Design review of a minibinder against a Bacilli helix-turn-helix protein

The starting design was a 92-residue minibinder, modeled with its third and fourth helices lying against a helix-turn-helix domain-containing protein from Bacilli.

Target sequence: MIGTHIRDLRSARQMSQDELGKLVNIDQTLISRVERNHRKVTVDELPKFAKALGVSTEDLLNGEKVSR

Starting design: SLEREGYRLAEELREAVKARSRERIVEAIKKIKEYAKESPEVASRLETFVEYEEEYGGEGELTEQDYEDFYQLGLRAIREFLEKKAAAAASQ

Folding the sequences together gives this model.
């Protein structure tokens, strides 16, 4: 679920997986795994993804009822 | 040499991937991290992988794409490190 949202936000910003990976310090192949929901986004990584994609952590989680 | 050591590490990673052994892959990536330790960005990215796999690696089954991704992760790290070393040497 979160991986699909990350992909949609990245695509909307016309950002490559490599560009996103550099911003969050995760190799582009592992970004692909995140977007396919085969790799979790850790608690420590969530703020980095949110910042890179220009959204809040709540928004990234679809965010309204699970923001912790 | 740095290039020869990088080649050996890539071969070790390739063998771990062929064996489909998550544990050997993580160990091979740890060696690549130590090899690249003078590049904090490369080393940090590899540490992120190692920490994730050590914490969550027993969850779920790895696919063939996952094994290929792990191989490329290691190869990219070696190449990036060697490129940074070559660029530093040329920038006298």
């Amino acid at each position: 679920m979160i991986g699909t949202h990350i992909r949609d936000l990245r695509s909307a910003r016309q950002m490559s997986q490599d560009e996103l990976g550099k911003l969050v310090n995760i190799d582009q192949t592992l970004i692909s795994r995140v977007e396919r929901n085969h790799r979790k986004v850790t608690v420590d990584e969530l703020p980095k993804f949110a910042k890179a994609l220009g959204v809040s952590t709540e928004d990234l989680l679809n965010g309204e009822k699970v923001s912790r | 040499s740095l290039e020869r050591e990088g080649y050996r590490l890539a071969e070790e990673l390739r063998e771990a991937v062929k064996a489909r052994s998550r544990e050997r892959i993580v160990e091979a990536i740890k060696k690549i991290k130590e090899y690249a330790k003078e590049s904090p960005e490369v080393a940090s990215r590899l540490e992120t992988f190692v920490e994730y796999e050590e914490e969550y690696g027993g969850e779920g089954e790895l696919t063939e794409q996952d094994y290929e991704d792990f191989y490329q992760l290691g190869l990219r790290a070696i190449r990036e490190f060697l490129e940074k070393k070559a660029a530093a040497a040329a920038s006298q």

From binder helix 3, S44 and R45 met the target loop around N25, F49 rested on target L30, and Y52, Y56 and E59 covered the target loop running from R39 to T42. From helix 4, L73 and R76 lay against target D27, while D69 and F70 approached target R33. That arginine also formed salt bridges with binder E53 and D66.

All structures and outcomes here were computed, and nothing was measured in a laboratory.

In round 1, the T48N form was predicted to grip the target about as tightly as the starting design. Threonine had only grazed the target, whereas asparagine hydrogen-bonded to target R39 and E45, and binder R45 lost contact with target I26. The new bonds brought no clear benefit, and the change was not kept.

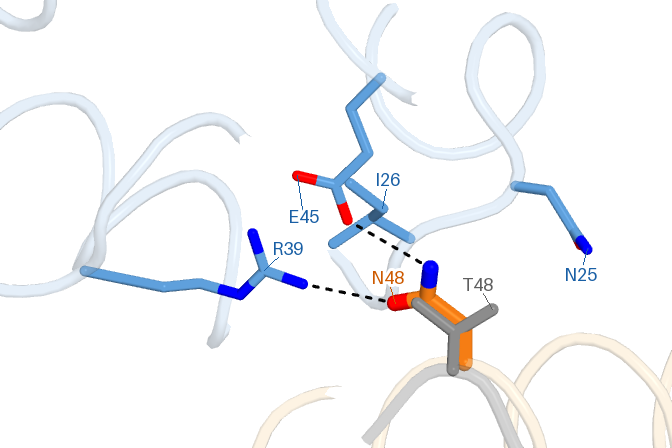
T48N near target N25, I26, R39 and E45, with the old side chain gray, the new one orange and target residues blue. Each close-up shows one of several predicted models, with close polar atoms joined by dashes; the text follows the consensus of the predictions, so the two can differ.

In round 2, modeling suggested that L73K loosened binding. Leucine had packed against target D27 and L30, and the lysine variant could not be placed reliably. A charge probably suited the greasy L30 surface poorly, even with an aspartate nearby. Leucine stayed.

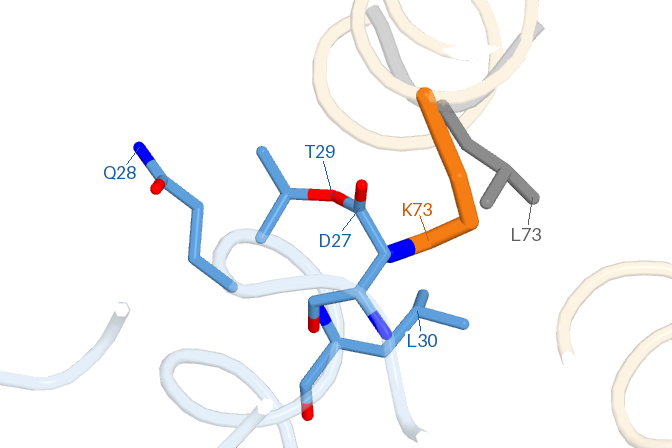
L73K laid onto the earlier pose, beside target D27, Q28, T29 and L30.

With D66W in round 3, the binder's hold was expected to loosen. The change removed a salt bridge to target R33, which may have mattered in this design, though no dependable pose showed what tryptophan did instead. It was set aside.

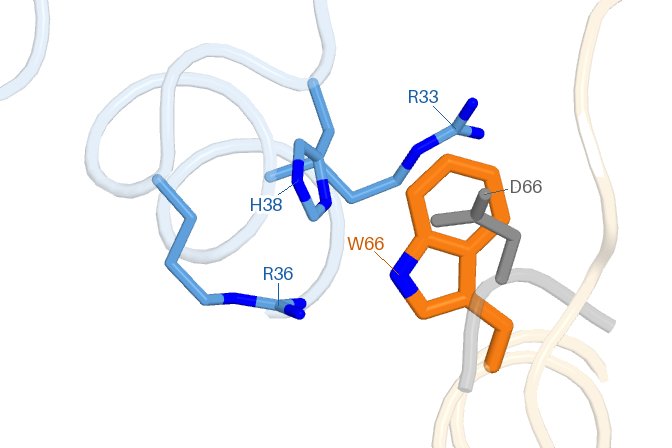
D66W beside target R33, R36 and H38.

In round 4, the Y52Q variant was predicted to bind less favorably and was dropped. Tyrosine had packed against target R39, K40 and T42 and hydrogen-bonded to the K40 backbone. The variant's pose was uncertain, but glutamine plausibly lacked the breadth and reach to do both jobs.

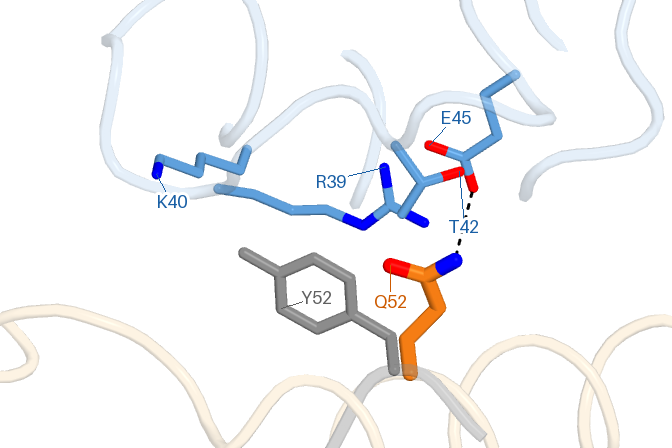
Y52Q beside target R39, K40, T42 and E45.

In round 5, F49Y+D69F made the predicted interaction weaker. F49 had rested on target L30, while D69 had contacted target T29 and R33 and paired with R36. Losing that acid beside two arginines was a plausible cost, but neither change was isolated and the pose was unresolved. Neither was kept.

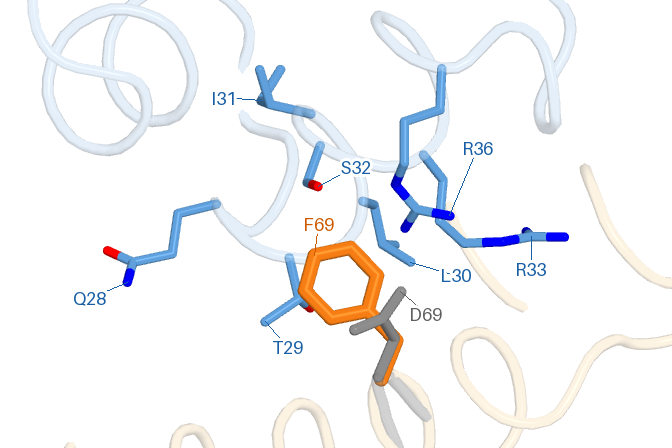
D69F laid onto the earlier pose, near target T29, R33 and R36.

Round 6 evaluated Y52D+R76Y, which was computed to bind more weakly and was discarded. It gave up both the tyrosine on the target's K40 loop and the salt bridge from R76 to target D27. With no trustworthy pose, either loss could have been responsible.

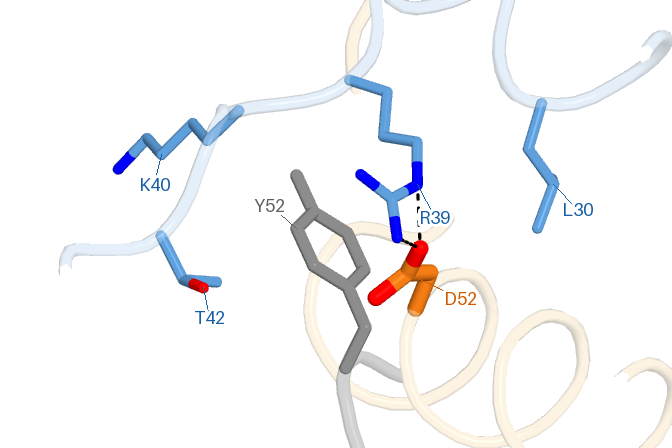
Y52D beside target L30, R39, K40 and T42.

In round 7, the Y52F+R76I form was predicted to grip less tightly and was not kept. Phenylalanine retained the ring but had no hydroxyl to offer the target backbone, and isoleucine could not pair with target D27. The placement was unreliable, and the double change left the hydroxyl's own value open.

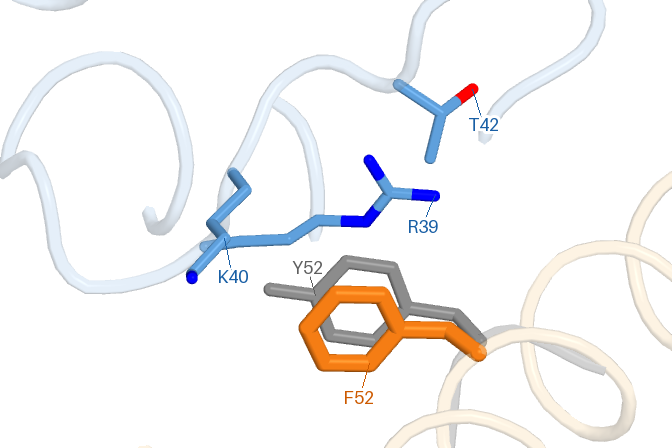
Y52F laid onto the earlier pose, beside target R39, K40 and T42.

In round 8, the model indicated that Y52F+Y56K loosened binding. Both tyrosines had packed on target K40 and T42. The missing hydroxyl or a new positive charge beside K40 might explain the result, but no clear pose emerged. Both tyrosines stayed.

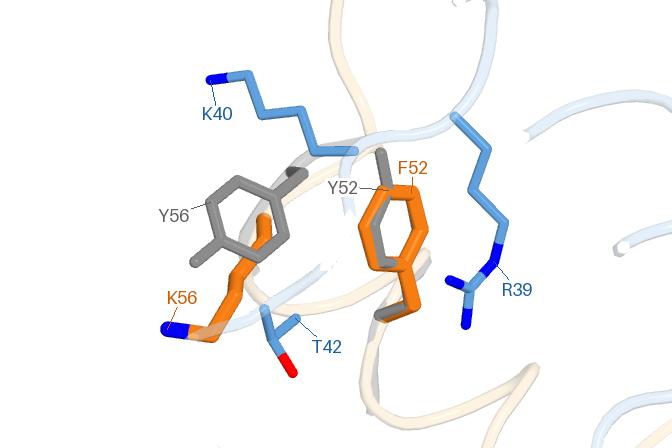
Y52F+Y56K beside target R39, K40 and T42.

With T48Y in round 9, the predicted hold slackened, and the change was dropped. Threonine had sat at the fringe of target N25, I26, R39 and E45. The variant had no dependable pose, but since asparagine had been tolerated, the ring was probably too bulky for this polar spot.

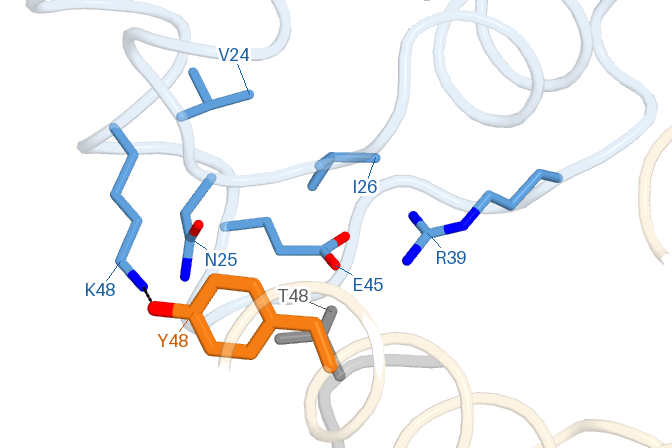
T48Y near target N25, I26, R39 and E45.

In round 10, simulations predicted that the E53R+Q65N variant would bind less favorably, and it was set aside. E53 had paired with target R33, while Q65 only brushed target R36. Placing one arginine near another was the likelier problem, although the pose was uncertain and the two changes were not separated.

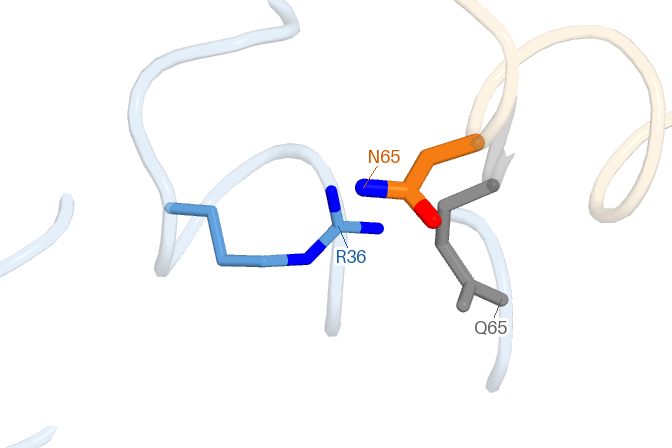
Q65N laid onto the earlier pose, near target R36.

In round 11, E53K weakened the computed interaction. It also yielded no reliable pose, but as a single change it supported the inference that a positive charge here was repelled by target R33. The starting design remained the best design so far.

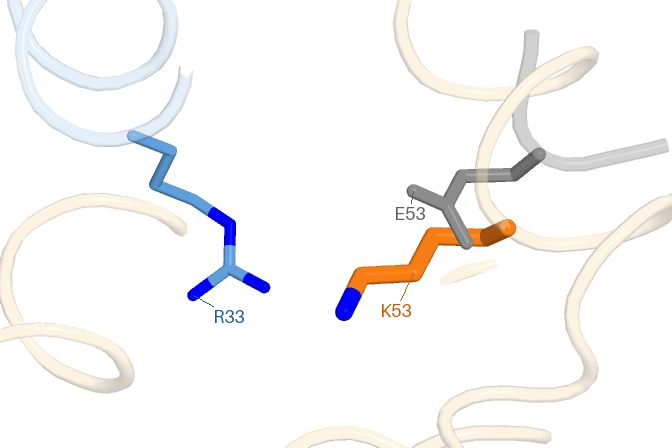
E53K beside target R33.

Round 12 evaluated G60E+F70E, which was predicted to bind more strongly. F70 had packed on target L30 and R33, whereas E70 formed a salt bridge with R33. E60, replacing a loop glycine with no steady contact, skimmed target H38, R39 and K40. Binder D66 gained contacts with target R33 and R36, while binder E53 lost its bridge to R33. Extra acid probably suited this basic patch, though neither change could be credited alone. Both were carried forward.

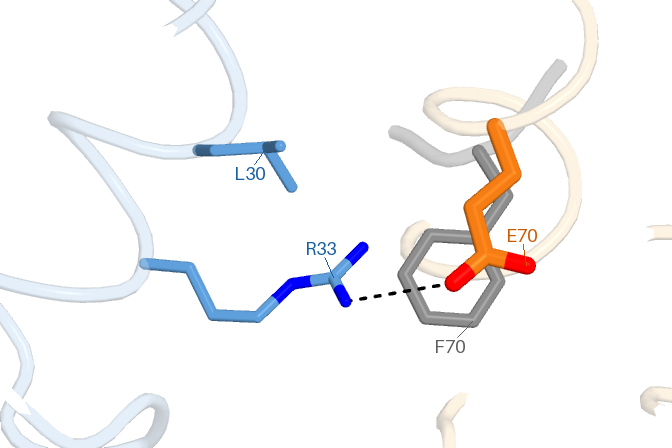
F70E beside target L30 and R33.

In round 13, the T48N form, now built on G60E+F70E, was predicted to grip more tightly and became the best design so far. Asparagine only grazed target N25, I26, R39 and E45, just as threonine had, so the contacts did not explain the gain. Its neutral showing in round 1 suggested a dependence on the surrounding design.

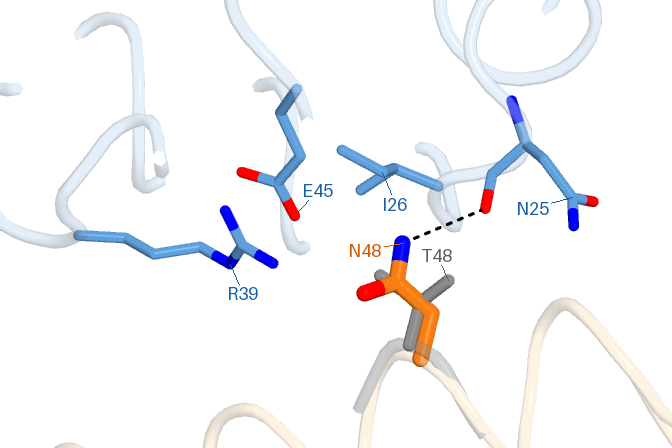
T48N near target N25, I26, R39 and E45.

In round 14, modeling suggested that R45K+F49L+Y52Q+R76E loosened binding greatly. It altered the residues touching the target's N25 loop, L30 and K40 loop, and set an acid where R76 had paired with target D27. Several lost anchors probably added up, but no credible pose remained to show how. None of these changes was kept.

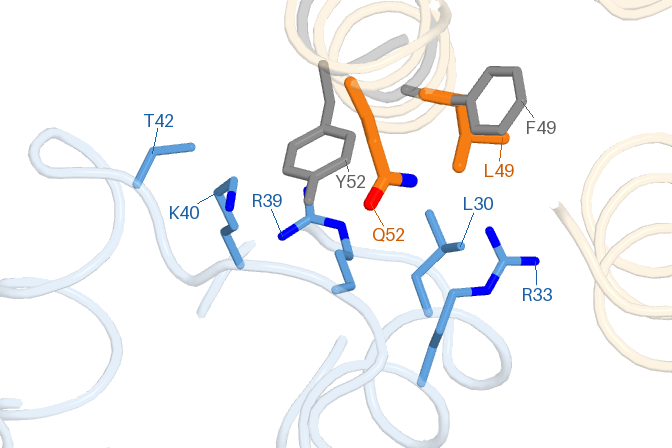
Y52Q and F49L laid onto the earlier pose, near target L30, R33, R39, K40 and T42.

With R76N in round 15, the hold was expected to loosen. Arginine had formed a salt bridge with target D27 and packed on Q28, while asparagine offered only a hydrogen bond to D27. New contacts from binder D69 to target R36 and binder Q72 to target T29 apparently did not compensate. Arginine stayed, its charge and reach seeming to matter.

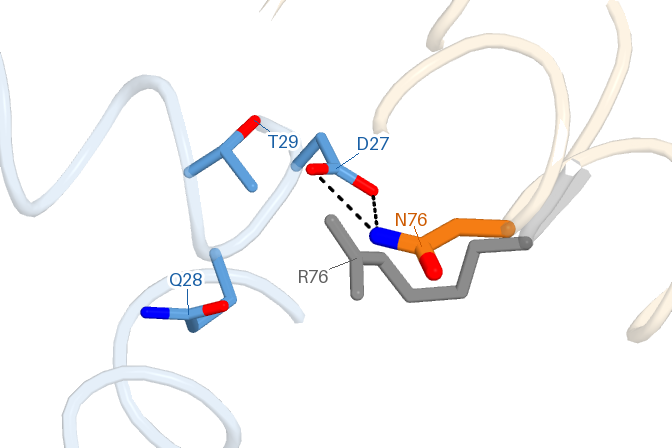
R76N beside target D27, Q28 and T29.

In round 16, the I29F+S44E+F49Y+D66W variant was computed to bind more favorably, and all four changes were carried forward. Binder position 29, in helix 2, made no steady target contact before or after, and Y49 touched target L30 as lightly as phenylalanine had. E44 traded a hydrogen bond to target N25 for a salt bridge to target K48. W66 packed on target R33, giving up the aspartate's bridges to R33 and R36 and a backbone hydrogen bond.

Meanwhile binder E60 and D69 gained bridges to target R33. Binder R76 gained a hydrogen bond to target T29 but left Q28, and binder R45 left target D27. D66W alone had lowered predicted binding in round 3, so tryptophan may have been acceptable here because other acids now paired with R33. No single change could claim the gain.

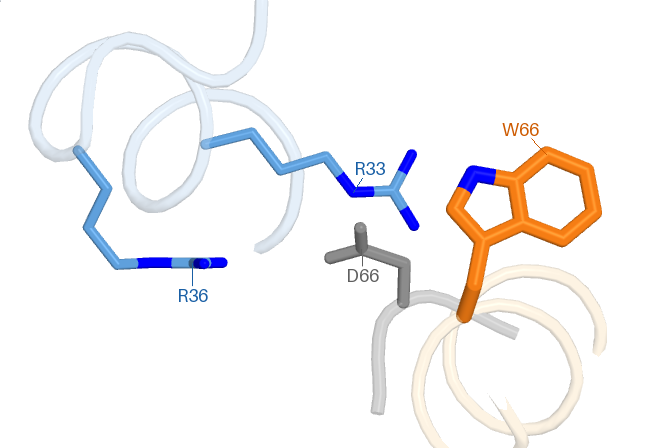
D66W beside target R33 and R36.

In round 17, E53Q made the predicted interaction stronger and was kept. Neither side chain had a steady target contact, and binder E60 lost its bridge to target R33, so the contacts offered no explanation. Removing an unpaired acid may have eased crowding of negative charge, without introducing the positive charge tried in rounds 10 and 11.

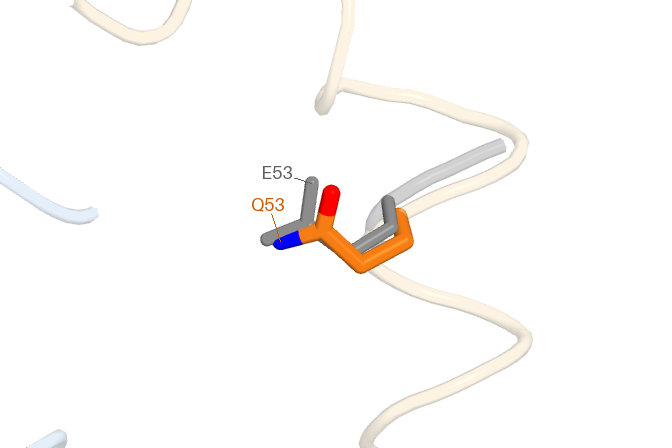
E53Q, with no target residue close enough to be drawn.

Round 18 evaluated Y56H, which was computed to bind about as strongly as the best design so far. Histidine packed on target K40 as tyrosine had, suggesting that either ring could cover the lysine's hydrocarbon stem. Tyrosine was retained.

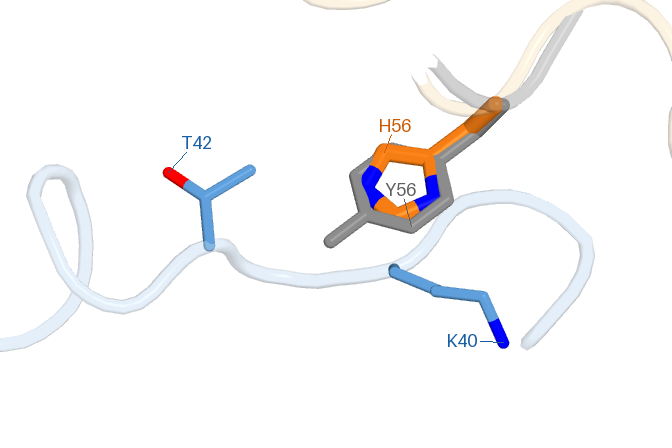
Y56H beside target K40 and T42.

In round 19, the E44S form was predicted to grip about as tightly as the best design so far. The glutamate by then only brushed target N25, and serine restored the hydrogen bond to it. The tie suggested that glutamate was not essential to the gain of round 16, but E44 stayed.

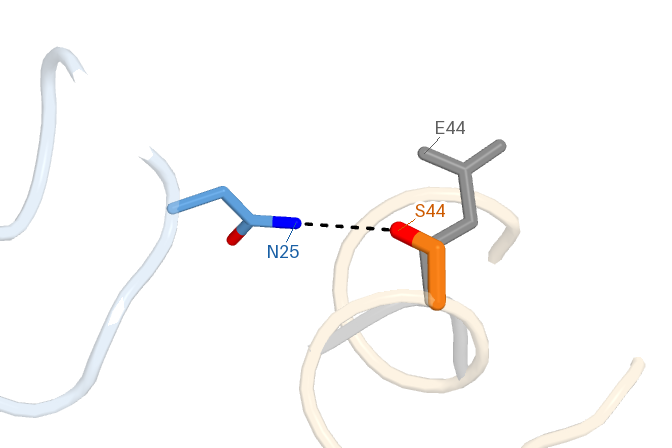
E44S beside target N25.

The best design overall came from round 17 and carried I29F+S44E+T48N+F49Y+E53Q+G60E+D66W+F70E. It was predicted to bind far better than the starting design, with a confidently modeled interface.

Final design: SLEREGYRLAEELREAVKARSRERIVEAFKKIKEYAKESPEVAERLENYVEYQEEYGGEEELTEQWYEDEYQLGLRAIREFLEKKAAAAASQ

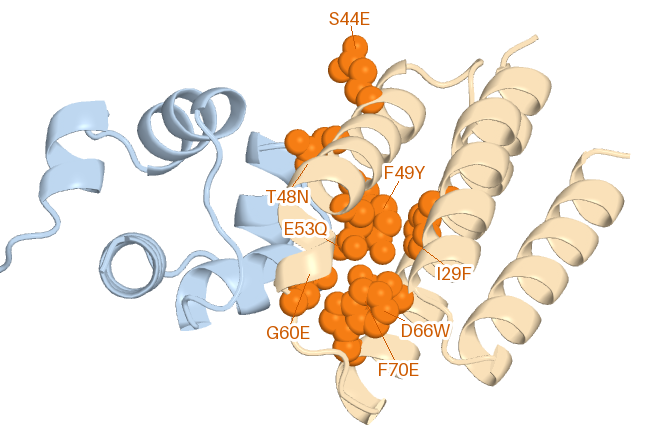
The final complex, with the target pale blue, the binder pale orange and side chains that differ from the start as orange spheres.

For this target, the predictions favored three anchors, each supported by a single change: tyrosine at binder position 52 against the R39 to T42 loop, leucine at 73 against L30 and D27, and arginine at 76 paired with D27. They also favored acids around target R33, supplied in the final model by binder D69 and E70, with W66 packed alongside. Target K40 took a ring at binder position 56, either tyrosine or histidine, and a salt bridge from binder E59. Binder E41 and R45 held target N25, although their individual worth was not established.

Once the acidic changes were in place, the predictions preferred asparagine at binder position 48, which hydrogen-bonded to target E45 in the final model, and later a neutral glutamine at 53. Position 44 accepted serine or glutamate. The changes to avoid, by these predictions, were a positive charge at 53 or 73, a bulky ring at 48, replacement of Y52 or R76, and removal of an acid facing target R33 before others were there to take its place.